# An antibody Fv against a barstar family protein from Deinococcus pimensis

A phenylalanine, the only aromatic residue of the site, sits in a helix of this barstar family protein from Deinococcus pimensis. The rest of the site mixes leucines with aspartates and arginines, offering both greasy and charged surface.

Target sequence: MNFKVIIVDCSGVTSEDEFWEAYVRDVNSPHPGFGRNFDAFADSLLGGPGAPVANEVRFVGTASLEALRQGRFLALLKDLAHDAPDTRITFE

Starting antibody Fv: VH: QVQLKQSGPGLVQPSQSLSITCTVSGFFLEDHSVHWVRQSPGKGLEWLGVIEDNGDISYNTPFTSRLSINKDNSKSQVFFKMNSLQSNDTAIYYCARRPVVRHGAFDYWGQGTLVTVSA VL: DILLTQSPVILSVSPGERVSFSCRASQSVSYYLHWYQQRTNGSPRLLIKYASILASGIPSRFSGSGSGTDFTLSINSVESEDIADYYCQQGYQYPVTFGAGTKLELK

Computed backbone of the complex, before any changes:
Amino acid sequence: MNFKVIIVDCSGVTSEDEFWEAYVRDVNSPHPGFGRNFDAFADSLLGGPGAPVANEVRFVGTASLEALRQGRFLALLKDLAHDAPDTRITFE
Amino acid sequence: QVQLKQSGPGLVQPSQSLSITCTVSGFFLEDHSVHWVRQSPGKGLEWLGVIEDNGDISYNTPFTSRLSINKDNSKSQVFFKMNSLQSNDTAIYYCARRPVVRHGAFDYWGQGTLVTVSA
Amino acid sequence: DILLTQSPVILSVSPGERVSFSCRASQSVSYYLHWYQQRTNGSPRLLIKYASILASGIPSRFSGSGSGTDFTLSINSVESEDIADYYCQQGYQYPVTFGAGTKLELK
Repeated sequence: MNFKVIIVDCSGVTSEDEFWEAYVRDVNSPHPGFGRNFDAFADSLLGGPGAPVANEVRFVGTASLEALRQGRFLALLKDLAHDAPDTRITFE
Repeated sequence: QVQLKQSGPGLVQPSQSLSITCTVSGFFLEDHSVHWVRQSPGKGLEWLGVIEDNGDISYNTPFTSRLSINKDNSKSQVFFKMNSLQSNDTAIYYCARRPVVRHGAFDYWGQGTLVTVSA
Repeated sequence: DILLTQSPVILSVSPGERVSFSCRASQSVSYYLHWYQQRTNGSPRLLIKYASILASGIPSRFSGSGSGTDFTLSINSVESEDIADYYCQQGYQYPVTFGAGTKLELK
């Protein structure tokens, strides 16, 4: 059984919309039903639509996100990711 | 460390208004909703309303005509006002935070404000 | 409005015993069901979120299960500090609603 890691490359992101585009691109979950917001993200980690098919999701290049909400966007992502019961979520 | 600190009166005459200020720290009101819940012996825990991160407001139906919730993001304060109090409004009033997601739990609560409406 | 019915009204147990609290919703709330502890003179304290996820700082003797309409909170070995009222709350839709509570007391 292979350990699967999805890399979400956040480098170059300058807006929240661009972040959600990068997430959808890299998680490879292009479902029209994914809401591209915190609610959809949290639901997907609990098994809802767009759930990552991986043991780990690794966000890299997260320095780009520090401009979003003066750093709070990344903090909120980390808070929600902490609650993921089945997927390890890391931030680099 | 997230905190919600409540102020406001403890003893209120019938027909008067109740005002409570919930001052928050450790988070920004632009990122989280703040809800108001009261607790009484007769009705238990009762949700009164919410002010959302974006400023949208929803009231529980029985209170729409006499409840007003507002906030000042820059002061980290949420303001609760309820008019025309009667004895059955005697309760402990709480402000509580919900995380950024709408289905989330109330993860932090204020200390409560005991409001007694004299007979 | 979604009604939450908690049972029993009172649980009376000895220290070290396992206890279970029931919450039943009048319609499905998916897993958006949360549990709170309230000690005398205290504010509600989040124990379990999303039916089964332990809140930060909550001892592992607490656990939750269920989805849809039937939910259970369990304490696998009751301690004296667990004397409190326990409430369920649905976060599925407005208006937010709570159960009437279950009081835990020690024999």

The heavy and light chains are called HC and LC, and each is numbered sequentially. All structures were predicted, and every effect described here came from a computed assessment of the interface, with nothing measured.

In the starting model, which was the first lead, HC V100 and V101 in CDR-H3 covered target F38 and L80, while HC R102 paired with target D39. CDR-H1 faced target R69 and R72, and the LC met target D43, L46 and D83.

## The LC polar contacts and the HC loops

The mutant LC Y32M+K49R ranked far lower than the starting design. LC Y32, in CDR-L1, had hydrogen-bonded to target D43, and framework residue LC K49 had formed a salt bridge with target D83. Methionine has no hydroxyl to donate that bond, while arginine keeps the charge in a different shape. No reliable pose emerged, and either change could have been responsible.

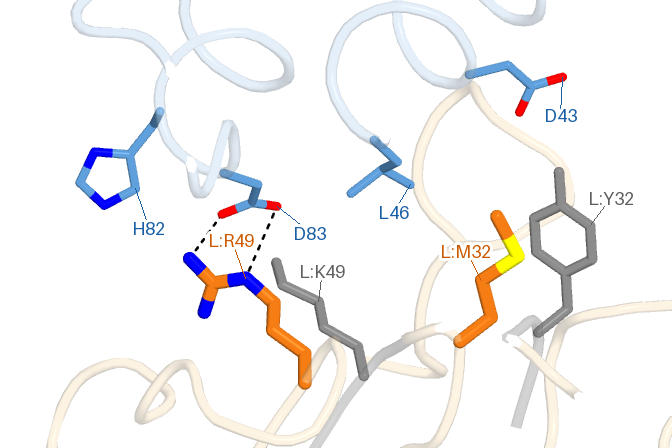
LC K49R and Y32M near target D43, L46, H82 and D83, with old side chains in gray, new ones in orange and target residues in blue. Throughout, dashed lines are the polar contacts of just the one model drawn; the discussion ignores those that don't recur across predictions.

HC F28I+D31I with LC Y32M was predicted to bind far worse. In CDR-H1, F28 had rested against target R72, and D31 had made salt bridges with target R69 and R72 while touching L76. Isoleucine cannot pair with arginines, so the mutant gave up polar partners on both chains. The model could not place it with confidence.

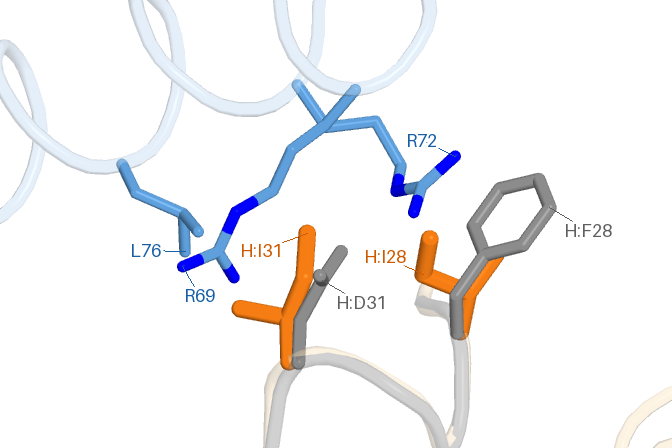
HC D31I and F28I, laid onto the earlier design's pose, beside target R69, R72 and L76.

Predicted affinity was also far lower for HC F28T+V100W. Threonine offered target R72 less surface than the ring had, and tryptophan put a large side chain where HC V100 had fitted against target F38 and L80. Crowding was plausible, but there was no dependable pose in which to check it.

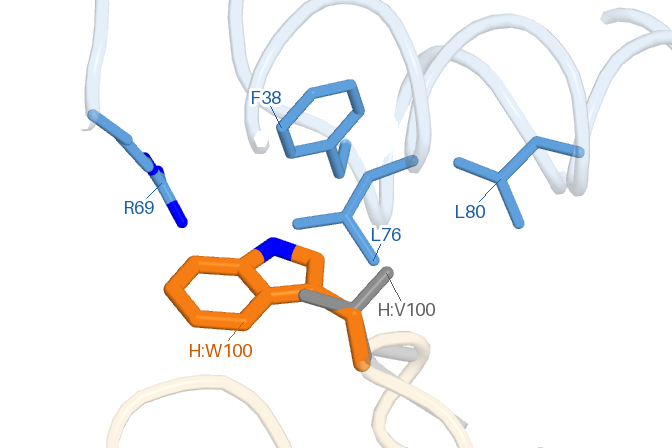
HC V100W with target F38, R69, L76 and L80.

## CDR-L2 and the tip of CDR-H3

HC F28H with LC S52R+I53L ranked higher and became the current lead. HC H28 kept a flat ring against target R72. In CDR-L2, S52 had lacked a steady partner, but R52 reached target P85, and L53 packed against target D83 where I53 had only grazed L46 and D83. This added coverage may have outweighed the loss of contact between HC V101 and target D39, though no change was tested alone.

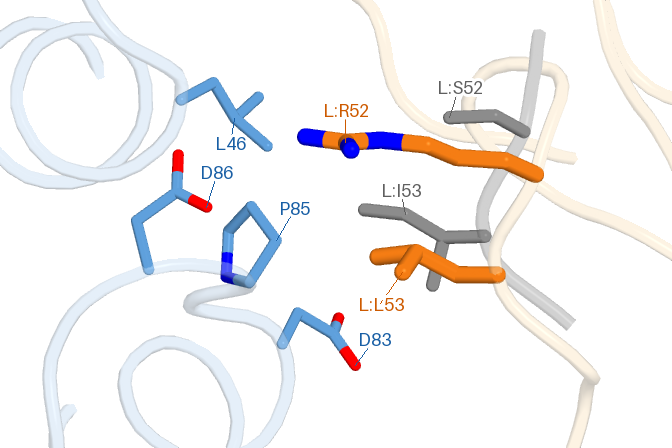
LC I53L and S52R beside target L46, D83, P85 and D86.

The ranking was essentially unchanged for HC D56E+V101T, which was not kept. Position 56, in CDR-H2, made no lasting target contact with either acid. HC T101 stayed on target F38 and L80 and touched D39 in place of A42. Threonine has nearly the shape of valine, which probably explains the tolerance.

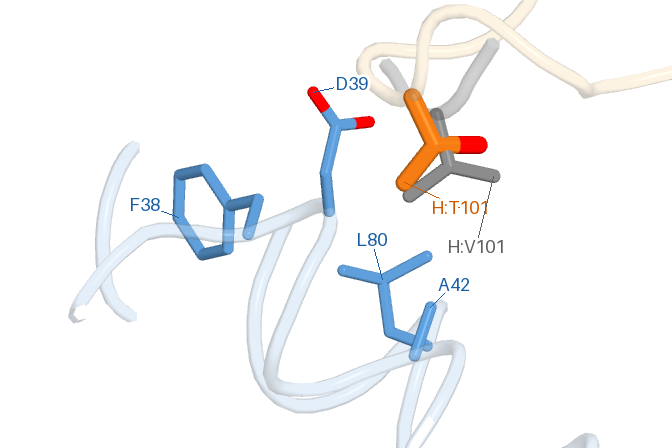
HC V101T among target F38, D39, A42 and L80.

## CDR-L1 and the surface around target L46

LC Y31P+Q93S was computed to be favorable and was carried forward. LC Y31 had packed against target L46, whereas proline only brushed it, and position 93 in CDR-L3 had no steady contact before or after. The contacts did not explain the gain. Proline restricts the backbone and might have steadied the loop carrying LC Y32.

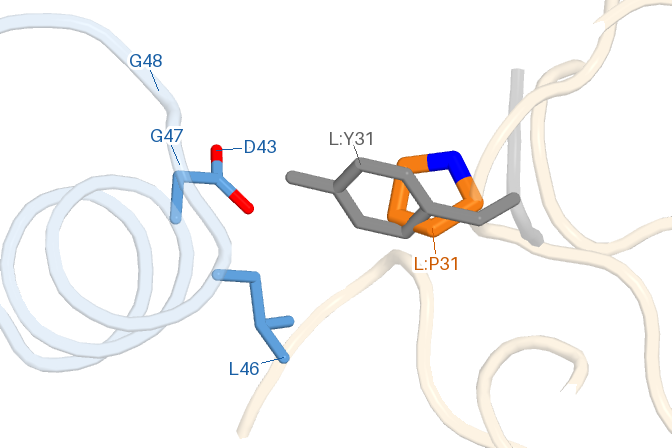
LC Y31P near target D43, L46, G47 and G48.

HC H28L with LC P31A ranked below the current lead. Leucine still lay against target R72, but the neighboring HC D31 stopped packing on that arginine. LC A31 lost even the light touch on target L46. The cost could have come from a poorer fit around R72, a looser CDR-L1, or both.

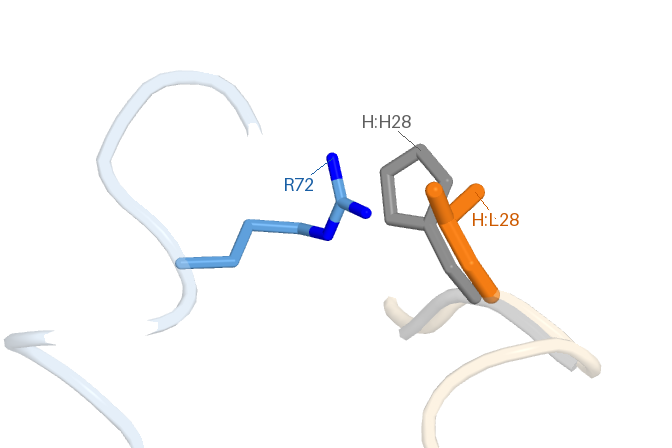
HC H28L against target R72.

For LC P31K+L53Y, predicted affinity was lower. Lysine skimmed target L46 much as proline had, without the backbone constraint. LC Y53 touched target L46 and P85 instead of D83, and LC R52 lost its contact with P85. The larger ring may have displaced its neighbor.

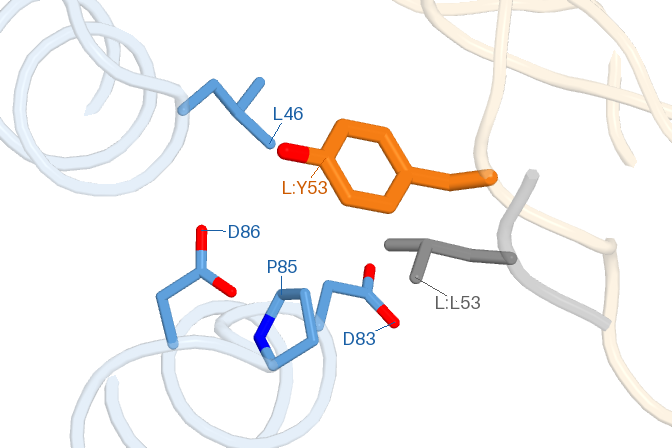
LC L53Y with target L46, D83, P85 and D86.

## The helix bearing target F38 and D43

HC V101Y with LC Y32R was predicted to bind far worse. HC Y101 kept the valine's partners in the current lead, target F38, D39, A42 and L80, and LC R32 replaced the hydrogen bond to target D43 with a salt bridge. However, HC V100 came away from target L80, and LC L53 from target D83. Extra bulk at position 101 may have wedged the surfaces apart, and a new salt bridge was no guarantee of a better interface.

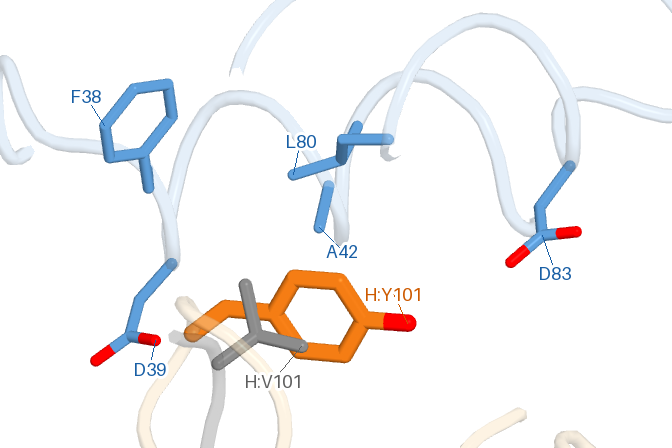
HC V101Y among target F38, D39, A42, L80 and D83.

A lower rank followed HC V101S with LC Y32G+L53I. Serine lost target F38 and only grazed D39, A42, D43 and L80, while glycine gave up the hydrogen bond to D43. LC I53 still met target D83, and LC P31 settled against target L46. The smaller side chains at 101 and 32 probably left the center underfilled.

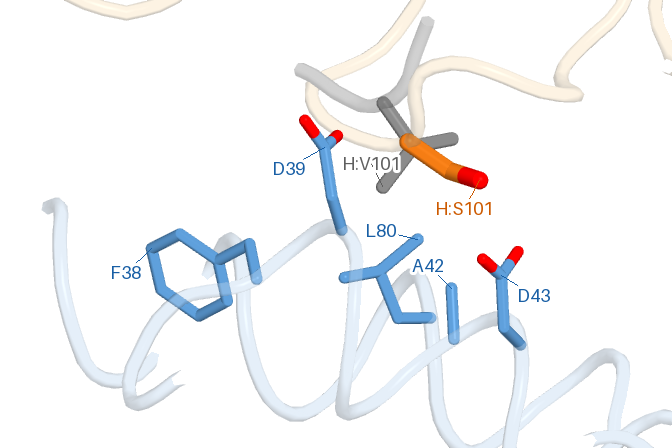
HC V101S with target F38, D39, A42, D43 and L80.

## CDR-H1 at the target arginines, and CDR-L2

HC D31M with LC Y50R was computed to be strongly unfavorable, and its pose was uncertain. Methionine could not reproduce the salt bridges from HC D31 to target R69 and R72. In CDR-L2, arginine put a charge where the Y50 ring had covered hydrophobic target L46. Either mismatch could have contributed.

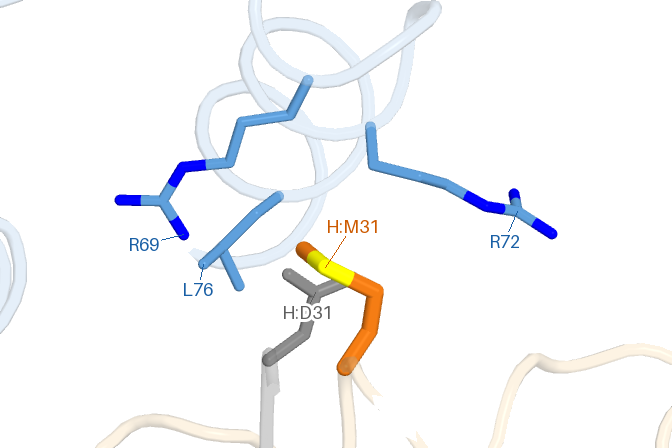
HC D31M beside target R69, R72 and L76.

HC D31N with LC L53R ranked far lower, again without a trustworthy pose. Asparagine is about the size of aspartate but brings no negative charge to target R69 and R72. LC R53 might in principle have paired with target D83, which leucine had packed against, but nothing showed that it did.

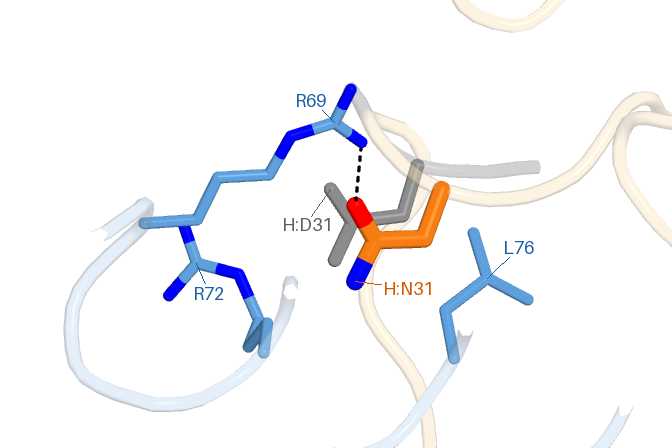
HC D31N with target R69, R72 and L76.

Predicted affinity fell far below the current lead's with HC H28F+D31N, and the model found no convincing placement. Phenylalanine at HC 28 had packed against target R72 in the starting design, so its return was the less likely cause. That pointed to the missing charge at HC 31, consistent with every other replacement tried there.

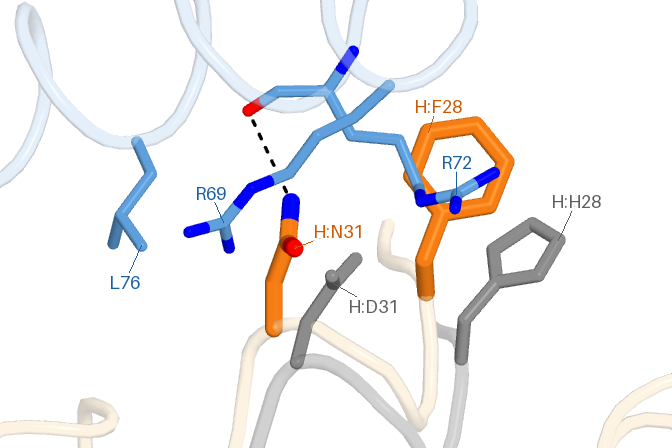
HC D31N and H28F near target R69, R72 and L76.

## The LC loops

LC Y32D+R52V was predicted to bind worse. In the current lead, LC R52 lay against target P85 and also formed a salt bridge with D86, whereas valine held neither. LC D32 lost the hydrogen bond to target D43, as might be expected of a short acid facing another acid. The two losses could not be weighed separately.

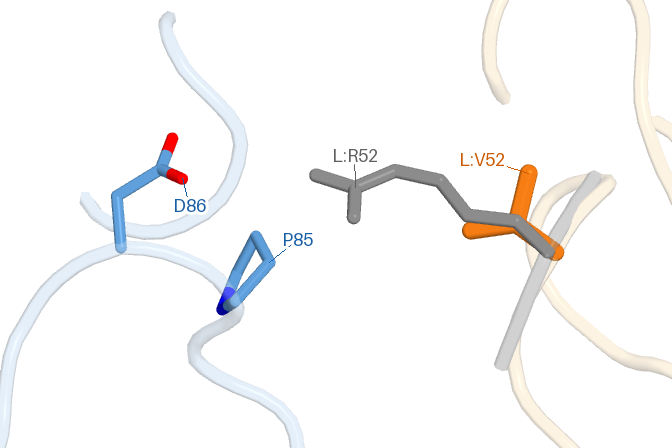
LC R52V beside target P85 and D86.

LC A51G+G91A ranked higher and became the current lead. Neither position, in CDR-L2 and CDR-L3 respectively, had a steady target contact before or after, so direct contacts offered no explanation. Removing one methyl group and adding another may have adjusted how the loops sat.

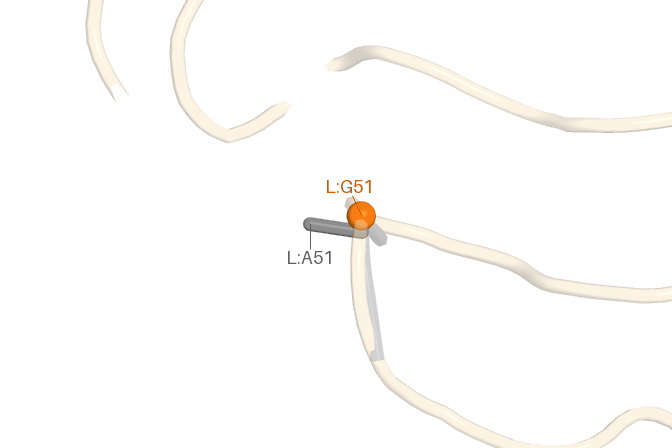
LC A51G, with no target residue close enough to be drawn.

## The assembled interface

That mutant was the best design overall, ranking far higher than the start with a confidently predicted interface. It carried HC F28H and LC Y31P+A51G+S52R+I53L+G91A+Q93S.

Final Fv: VH: QVQLKQSGPGLVQPSQSLSITCTVSGFHLEDHSVHWVRQSPGKGLEWLGVIEDNGDISYNTPFTSRLSINKDNSKSQVFFKMNSLQSNDTAIYYCARRPVVRHGAFDYWGQGTLVTVSA VL: DILLTQSPVILSVSPGERVSFSCRASQSVSPYLHWYQQRTNGSPRLLIKYGRLLASGIPSRFSGSGSGTDFTLSINSVESEDIADYYCQQAYSYPVTFGAGTKLELK

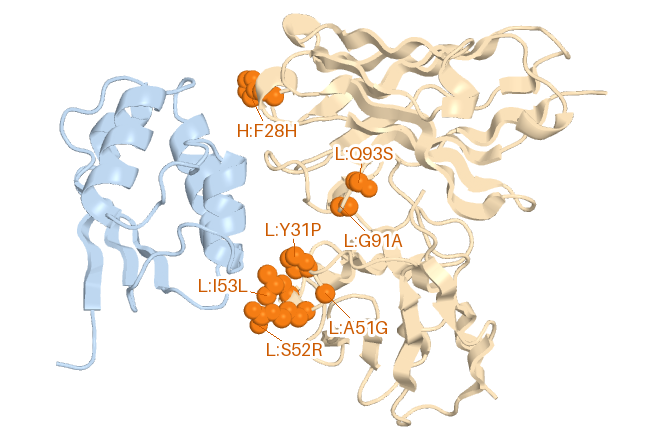
The whole final complex, with the target in pale blue, the binder in pale orange and side chains that differ from the start as orange spheres.

## What the target wants from a binder

The predictions favored a negative charge at HC 31, facing target R69 and R72, with a ring such as histidine beside it at HC 28. Every mutant lacking that aspartate lost a confident pose. Over target F38 and L80, they favored compact branched side chains: valine at HC 100, and valine or threonine at HC 101. HC R102 held target D39 through a backbone hydrogen bond, although its salt bridge was absent from the final model.

On the LC, the favored set was Y32 hydrogen-bonding to target D43, Y50 covering target L46 and K49 pairing with target D83. At the edge, LC R52 reached target P85 and LC L53 packed against D83, while the bridge from R52 to target D86 appeared only in some models. LC P31, G51, A91 and S93 came with gains despite little or no contact, possibly through loop shape.

The predictions argued against neutralizing HC 31, placing large aromatics at HC 100 or 101, shrinking HC 101 to serine, and replacing LC Y32 or Y50. Since every mutant combined changes, these preferences are inferences, best supported at HC 31 and LC 32, where several different replacements all accompanied lower predicted affinity.